Engineer: The surface this nanobody is to cover is a mostly helical face of a HEAT repeat domain-containing protein from Prevotellaceae.

The target sequence is: MSTNIKKKRLLDIAILCEQDGDTCQAASLYGDILMAESPTTIKQILNSPNDNTILNQAYQGLLRMAASKDECTWEMASQILGDLRAMFG

The starting nanobody is: QVKLEESGGGLVQAGRSLRLSCAASEHTDSIYVMGWFRQAPGKERESVAVIDTIFGRTSYADSVKGRFTISRDNAKKTLYLQMNSLKPEDTAVYYCAALRWGSGTLISWGQGTQVTVSS

This is the structural model for those sequences.
């Protein structure tokens, strides 16, 4: 219960940062949401992409950030996605 | 080392379609994202579309959303970009990229394929 409230708050902040153009911080916040979860939870939820869960939204945010022209943003998102891939490999 | 080879570029009329292919020479478990990037003359290289290698999730630049589709054939280790409803603004050299993790973030780039869209 309180964990979902914390994650929702972080997601809202990340979306606002992205909208305000602070995309490097947005990437970091999306990463914080995902990296707080166990690999089993991440894998289980992300295999269900049609569910509008907090983790699914954070992961989609990271993919948007990996496409960013901003070097800080791109490097941050790419590093976090790489860390997530290493968890599952 | 991952070797990437693009193909499928060319000259096409606006409104037509092209399909780009990118063959990876070798499997590597460290690739976490593959993607297509493009660079028009006098502009910085920009991301067009990316796909992750775990869940198959995709993300597109706003300028191509609804027109371009990225896909991956895991068995053949081939990345595709289907480009529909092409516009002169899509004219660029298109690069295939594989993003790897390890000791630092590593990017492998293809040599590029020219796409020219005439009006």
């Amino acid at each position: 219960m309180s964990t979902n409230i914390k994650k929702k708050r972080l997601l809202d902040i990340a979306i606002l940062c992205e909208q305000d153009g602070d995309t490097c911080q947005a990437a970091s916040l999306y990463g914080d949401i995902l990296m707080a979860e166990s690999p089993t939870t991440i894998k289980q939820i992300l295999n269900s992409p049609n569910d509008n869960t907090i983790l699914n939204q954070a992961y989609q945010g990271l993919l948007r950030m990996a496409a960013s022209k901003d070097e800080c943003t791109w490097e941050m998102a790419s590093q976090i996605l790489g860390d997530l891939r290493a968890m599952f490999g | 080392q991952v070797k990437l080879e693009e193909s499928g570029g060319g000259l096409v009329q606006a409104g037509r379609s092209l399909r780009l292919s990118c063959a990876a020479s070798e499997h590597t478990d460290s690739i976490y994202v593959m993607g297509w990037f493009r660079q028009a003359p006098g502009k910085e290289r920009e991301s067009v579309a990316v796909i992750d290698t775990i869940f198959g999730r995709t993300s597109y630049a706003d300028s191509v959303k609804g027109r371009f589709t990225i896909s991956r054939d895991n068995a053949k280790k081939t990345l595709y970009l289907q480009m529909n409803s092409l516009k002169p603004e899509d004219t660029a050299v298109y690069y295939c990229a594989a993003l790897r993790w390890g000791s630092g973030t590593l990017i492998s780039w293809g040599q590029g394929t020219q796409v020219t869209v005439s009006s």

How should I read the comparisons?

Analyst: Every structure and every effect on binding here is computed rather than measured. Each mutant is made from, and compared with, the best design so far, called the baseline. Numbering runs sequentially along each chain, not by an antibody scheme.

Engineer: What does D52E do in the binder's CDR2 loop?

Analyst: D52E scores below the starting design, which remains the baseline. The substitution lengthens an acidic side chain by one carbon, but neither design can be placed reliably on the target, so no contacts explain the drop.

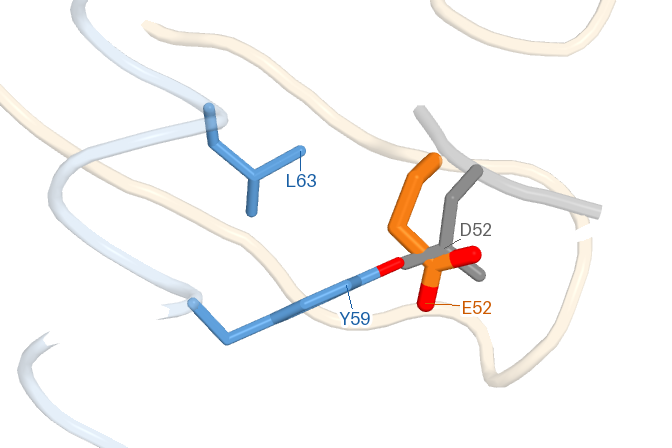
D52E is shown with the old side chain in gray, the new one in orange, and target Y59 and L63 in blue. Throughout, dashed lines are the polar contacts of just the one model drawn; some don't hold up in repeat predictions, and the text doesn't count them.

Engineer: And D29Y, in CDR1?

Analyst: D29Y scores about level with the baseline and is not kept. With an aromatic ring in place of the acid, the binding geometry is still uncertain, so there is little to learn about this position.

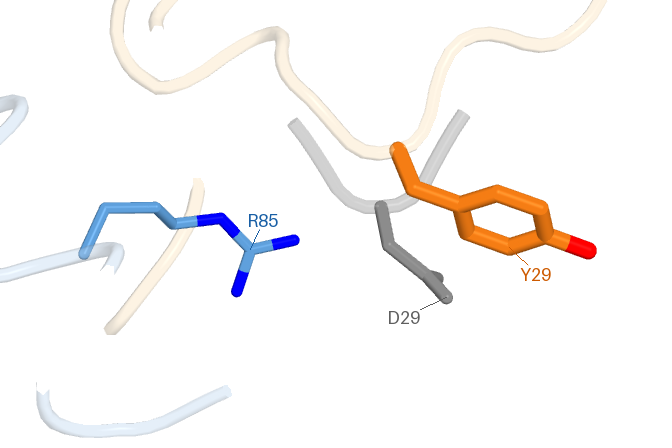
D29Y is shown with target R85.

Engineer: How does S59A, in CDR2, fare?

Analyst: S59A is expected to help, and it becomes the baseline. The complex now has a credible arrangement, with binder A59 resting against target L63 and R64. Removing the hydroxyl plausibly suits a patch formed by a leucine and the hydrocarbon stem of an arginine.

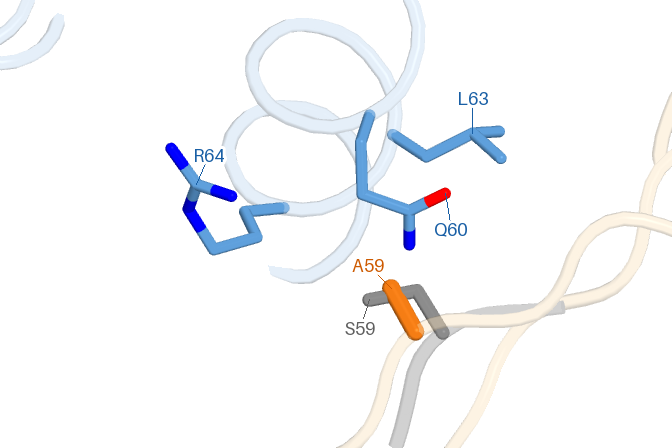
S59A is shown with target Q60, L63 and R64.

Engineer: What about D52W, in the same loop?

Analyst: D52W is predicted to diminish binding sharply. In the baseline, binder D52 lies against target Y59 and hydrogen-bonds to it, whereas the mutant has no dependable placement. The bulky indole probably cannot fit there or accept that bond.

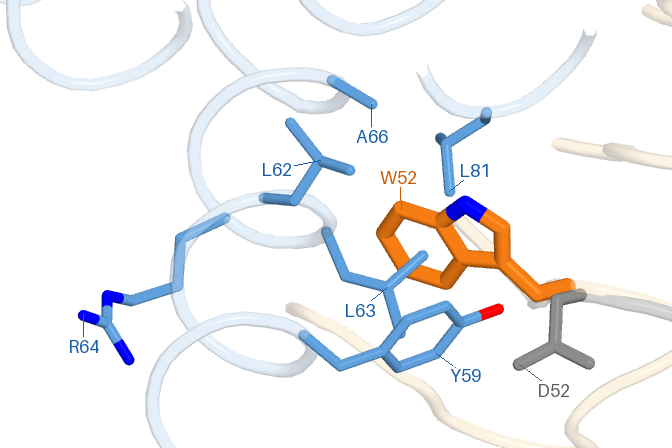
D52W is laid onto the earlier design's pose, with target Y59, L63, A66 and L81 among the residues drawn.

Engineer: In CDR3, what comes of T105L?

Analyst: T105L is far superior by the score and joins S59A in the baseline. The threonine only grazes target Q79. Leucine settles against target E75 and S78, while its backbone hydrogen-bonds to Q79. The longer nonpolar side chain seems to cover more of this helix and seat the loop against it.

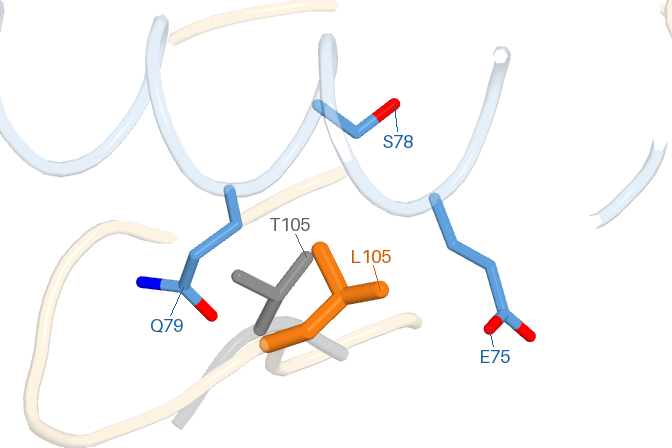
T105L is shown with target E75, S78 and Q79.

Engineer: And L99V, also in CDR3?

Analyst: L99V scores far below the baseline. Leucine leans on target S78, which the shorter valine scarcely reaches, and the backbone bond from binder L105 to target Q79 disappears too. That suggests the substitution disturbs how the wider loop sits.

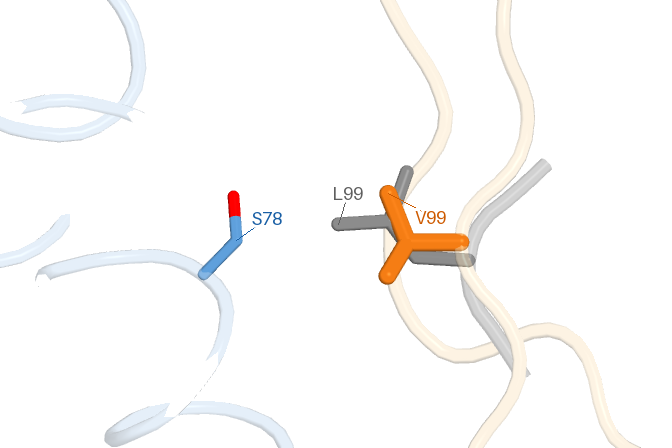
L99V is shown with target S78.

Engineer: What does V33L do in CDR1?

Analyst: V33L is predicted to boost binding and is carried forward. Valine just brushes target L81, while leucine, one carbon longer, makes a real hydrophobic contact with it. Binder L99 stops packing against target S78, so that particular contact appears dispensable.

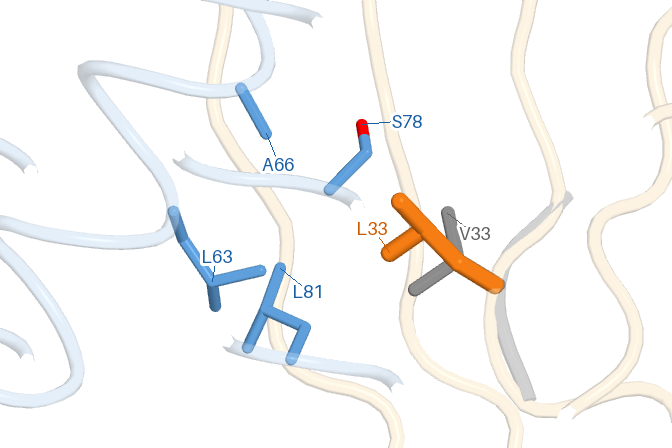
V33L is shown with target L63, A66, S78 and L81.

Engineer: What happens with L105T on this baseline?

Analyst: The reversion is expected to hurt, so leucine stays. Binder L105 lies across target E75, S78 and Q79, with its backbone bonded to Q79. Threonine makes a hydrogen bond to Q79 but gives up the packing, which supports the idea that covering this helix matters.

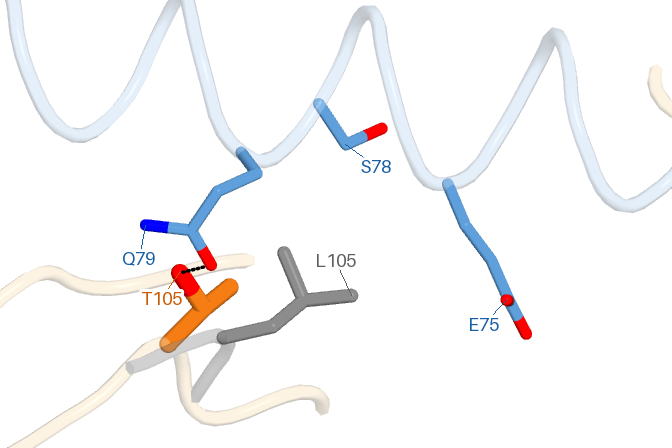
L105T is shown with target E75, S78 and Q79.

Engineer: How about Y32R, in CDR1?

Analyst: Y32R is much less likely to bind, by the model. Binder Y32 hydrogen-bonds to the backbone of target S78 and lies over L81, G82 and R85. With arginine, no trustworthy arrangement emerges. Losing the ring and bringing a positive charge near target R85 may both contribute.

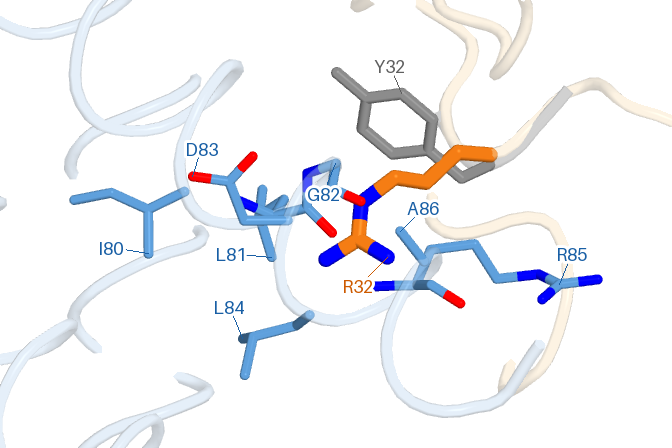
Y32R is laid onto the earlier design's pose, with target L81, G82 and R85 among the residues drawn.

Engineer: And Y32L at the same position?

Analyst: Y32L is far inferior by the score. Leucine still meets target G82 and R85 but loses L81 and the bond to S78. Although binder L99 regains target S78, binder E46 loses target K69, and binder S47 and V50 lose their contacts with target A66. Hydrophobicity alone apparently cannot replace this tyrosine.

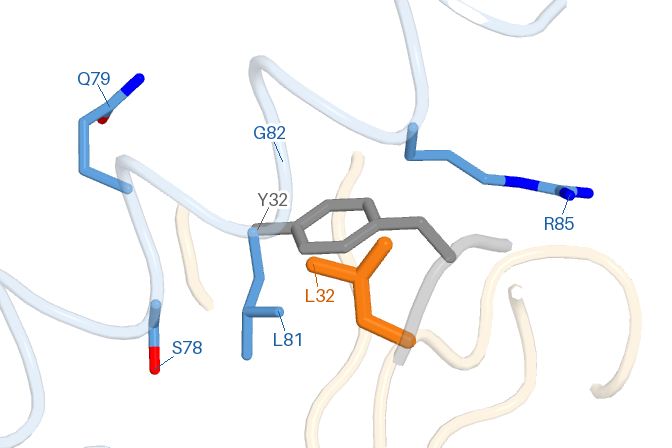
Y32L is shown with target S78, Q79, L81, G82 and R85.

Engineer: What is the outcome for F55V, in CDR2?

Analyst: F55V leaves predicted binding about unchanged, and the baseline keeps phenylalanine. The ring touches target L46, N47, Y59 and F88, while valine retains only N47. Its neighbors rearrange: binder I54 trades target F88 for L46, and binder R57 moves its hydrogen bond from the backbone of target L46 to that of I45. Binder D52 also stops packing against target Y59. The new contacts may offset the losses.

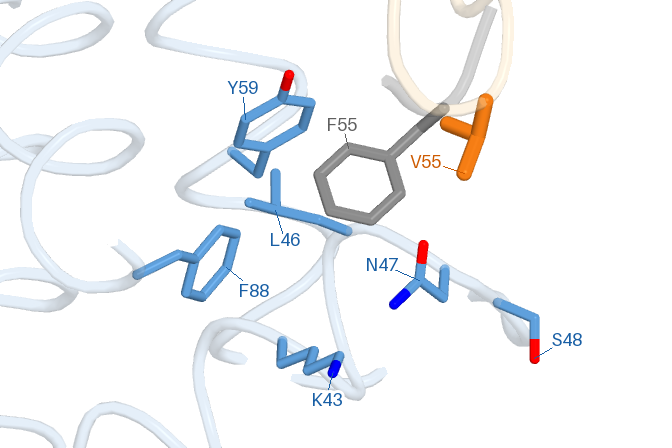
F55V is shown with target residues including L46, N47, Y59 and F88.

Engineer: How does I107H do in CDR3?

Analyst: I107H is expected to hurt considerably. Both side chains rest on target W74, but in the mutant, binder L105 loses its packing against target S78 and its backbone bond to Q79. The flatter, more polar histidine may shift the loop even while it stays in touch with the tryptophan.

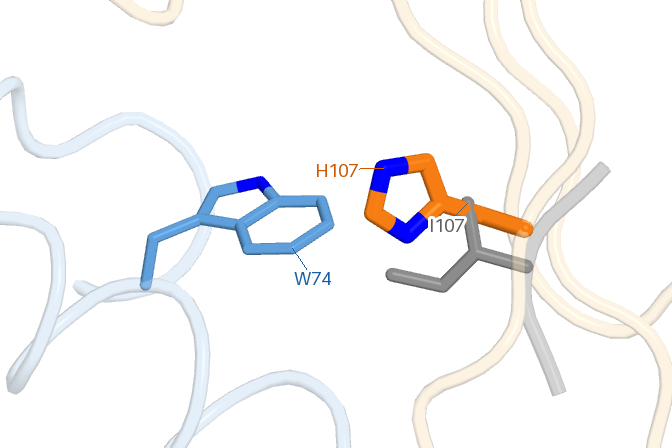
I107H is shown with target W74.

Engineer: What about A59S, which restores the original CDR2 residue?

Analyst: A59S scores far below the baseline, so alanine stays. Serine keeps the contact with target L63 but loses R64. That is a small visible change for so large a drop, and the cost of partly burying a hydroxyl without a partner may add to it.

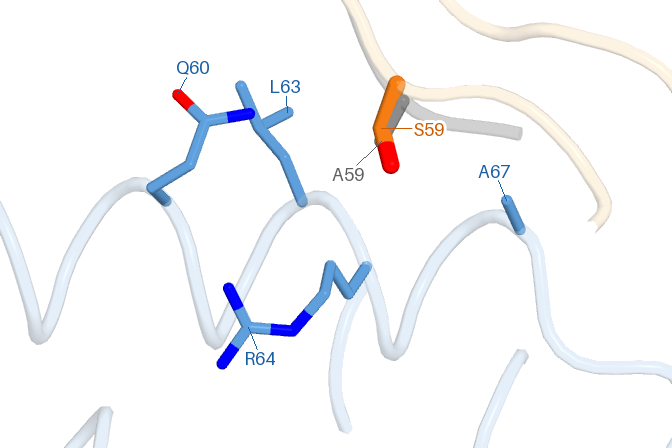
A59S is shown with target Q60, L63, R64 and A67.

Engineer: And R57M, nearby in CDR2?

Analyst: R57M is predicted to diminish binding. Binder R57 hydrogen-bonds to target N56 and the backbone of target L46, and lies along L46 and Y59. Methionine packs against target Y59 and Q60 but makes neither bond. The backbone bond from binder T58 to target Q60 also goes, as does the contact of binder A59 with target R64. A long, flexible chain seems to do only part of arginine's job.

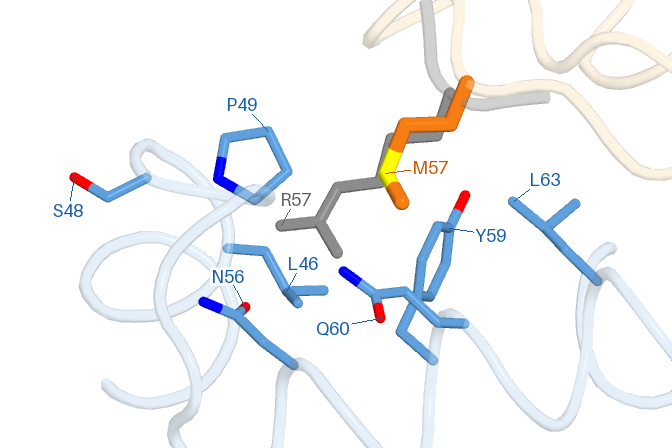
R57M is shown with target residues including L46, N56, Y59 and Q60.

Engineer: Back in CDR1, what does Y32W do?

Analyst: By the model, Y32W is much less likely to bind. Tryptophan covers target L81, G82 and R85 as tyrosine does, but lacks the bond to the S78 backbone. Packing of binder D52 against target Y59, and of binder I54 against target F88, is lost as well. F55V sheds those same contacts at no clear cost, which points to tyrosine's hydroxyl and exact size as the likelier explanation.

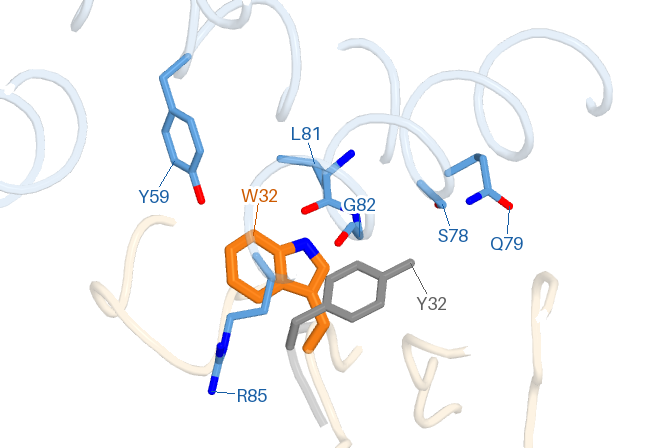
Y32W is shown with target residues including S78, L81, G82 and R85.

Engineer: What comes of D52L, in CDR2?

Analyst: D52L is far inferior to the baseline by the score. Leucine is branched much like aspartate but cannot hydrogen-bond to target Y59, and the mutant finds no reliable position. Taken with the glutamate and tryptophan results, this suggests the site needs both polarity and a short reach.

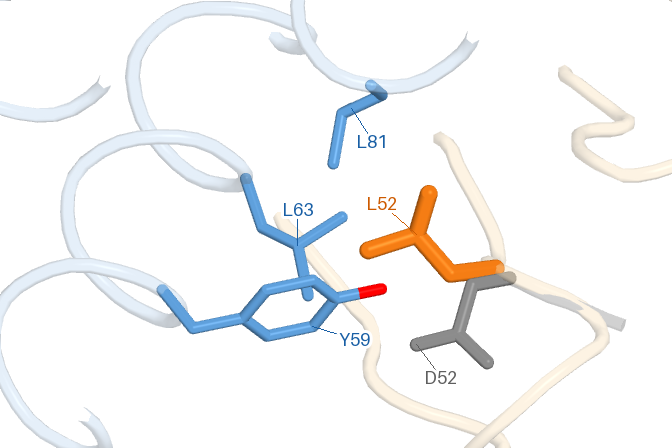
D52L is laid onto the earlier design's pose, with target Y59, L63 and L81.

Engineer: How does R57Q compare?

Analyst: R57Q is expected to hurt a great deal. Glutamine stays against target Y59 and forms a hydrogen bond to Q60, but the links to target L46 and N56 are gone. It is probably too short to span the same partners, and its new bond does not appear to compensate.

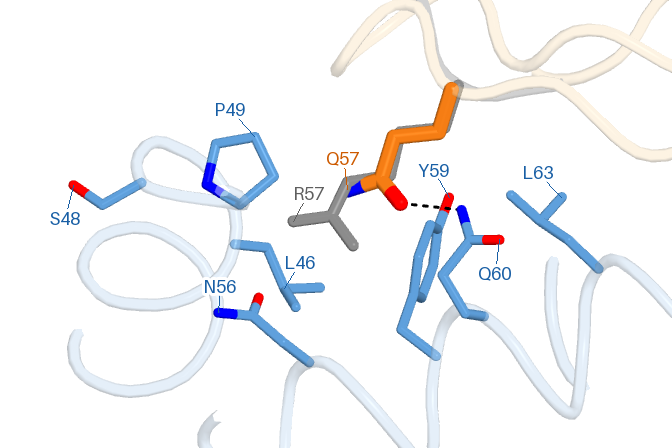
R57Q is shown with target residues including L46, N56, Y59 and Q60.

Engineer: And R57H?

Analyst: R57H scores far below the baseline. Histidine touches target P49 and Y59 but makes neither of arginine's hydrogen bonds. Binder V50 gains target L63, yet binder D52 and F55 stop packing against target Y59, and binder I54 leaves target F88. A short, rigid ring seems to unsettle much of CDR2.

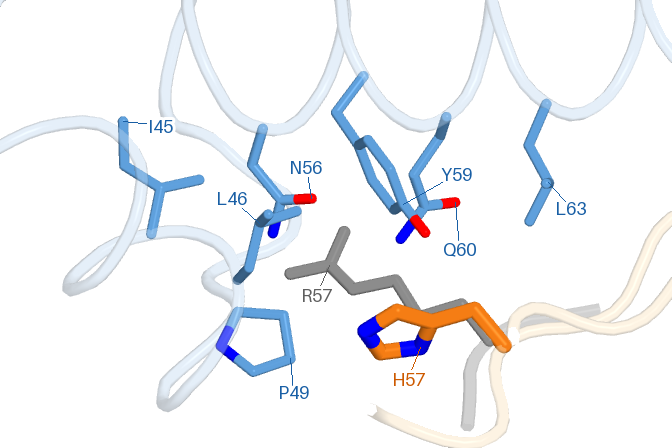
R57H is shown with target residues including L46, P49, N56 and Y59.

Engineer: Which design comes out best overall?

Analyst: The one carrying V33L/S59A/T105L. It scores far above the starting nanobody, and its interface is predicted with confidence.

Its sequence is: QVKLEESGGGLVQAGRSLRLSCAASEHTDSIYLMGWFRQAPGKERESVAVIDTIFGRTAYADSVKGRFTISRDNAKKTLYLQMNSLKPEDTAVYYCAALRWGSGLLISWGQGTQVTVSS

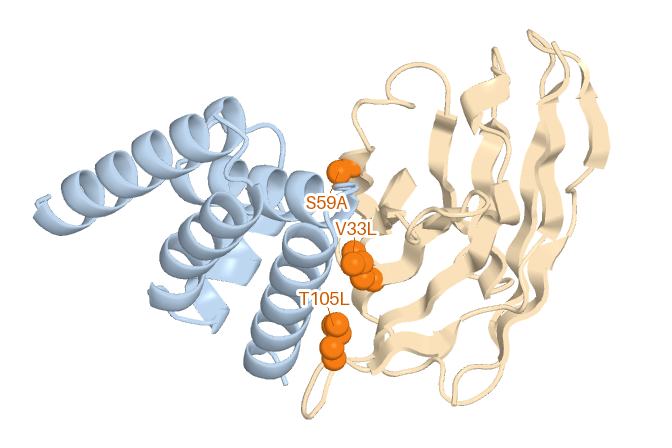
The whole final complex is shown with the target in pale blue, the binder in pale orange, and the V33L/S59A/T105L side chains as orange spheres.

Engineer: So what does this target want from a binder?

Analyst: The predictions favor nonpolar side chains sized to fit its helices. On the binder, that means leucine at 33 reaching target L81, alanine at 59 against target L63 and R64, and leucine at 105 across target E75, S78 and Q79. Even polar target residues can offer surface for this kind of packing.

They also favor keeping specific hydrogen-bonding side chains: binder Y32 for the backbone of target S78, binder D52 for target Y59, and binder R57 for target N56 and the L46 backbone. Every replacement tried at those positions scores lower. In CDR3, L99 and I107 are preferred, possibly because they hold L105 in place. Binder I107 shares target W74 with framework residues F37 and W109, though no mutant tests those framework positions.

The predictions argue against bulk or lost polarity at binder position 52, against the polar replacements tried at 59, 105 and 107, and against trading away the hydrogen bonds at 32 and 57 for packing alone. Binder position 55 is more forgiving, since valine does about as well as phenylalanine despite touching much less of the target.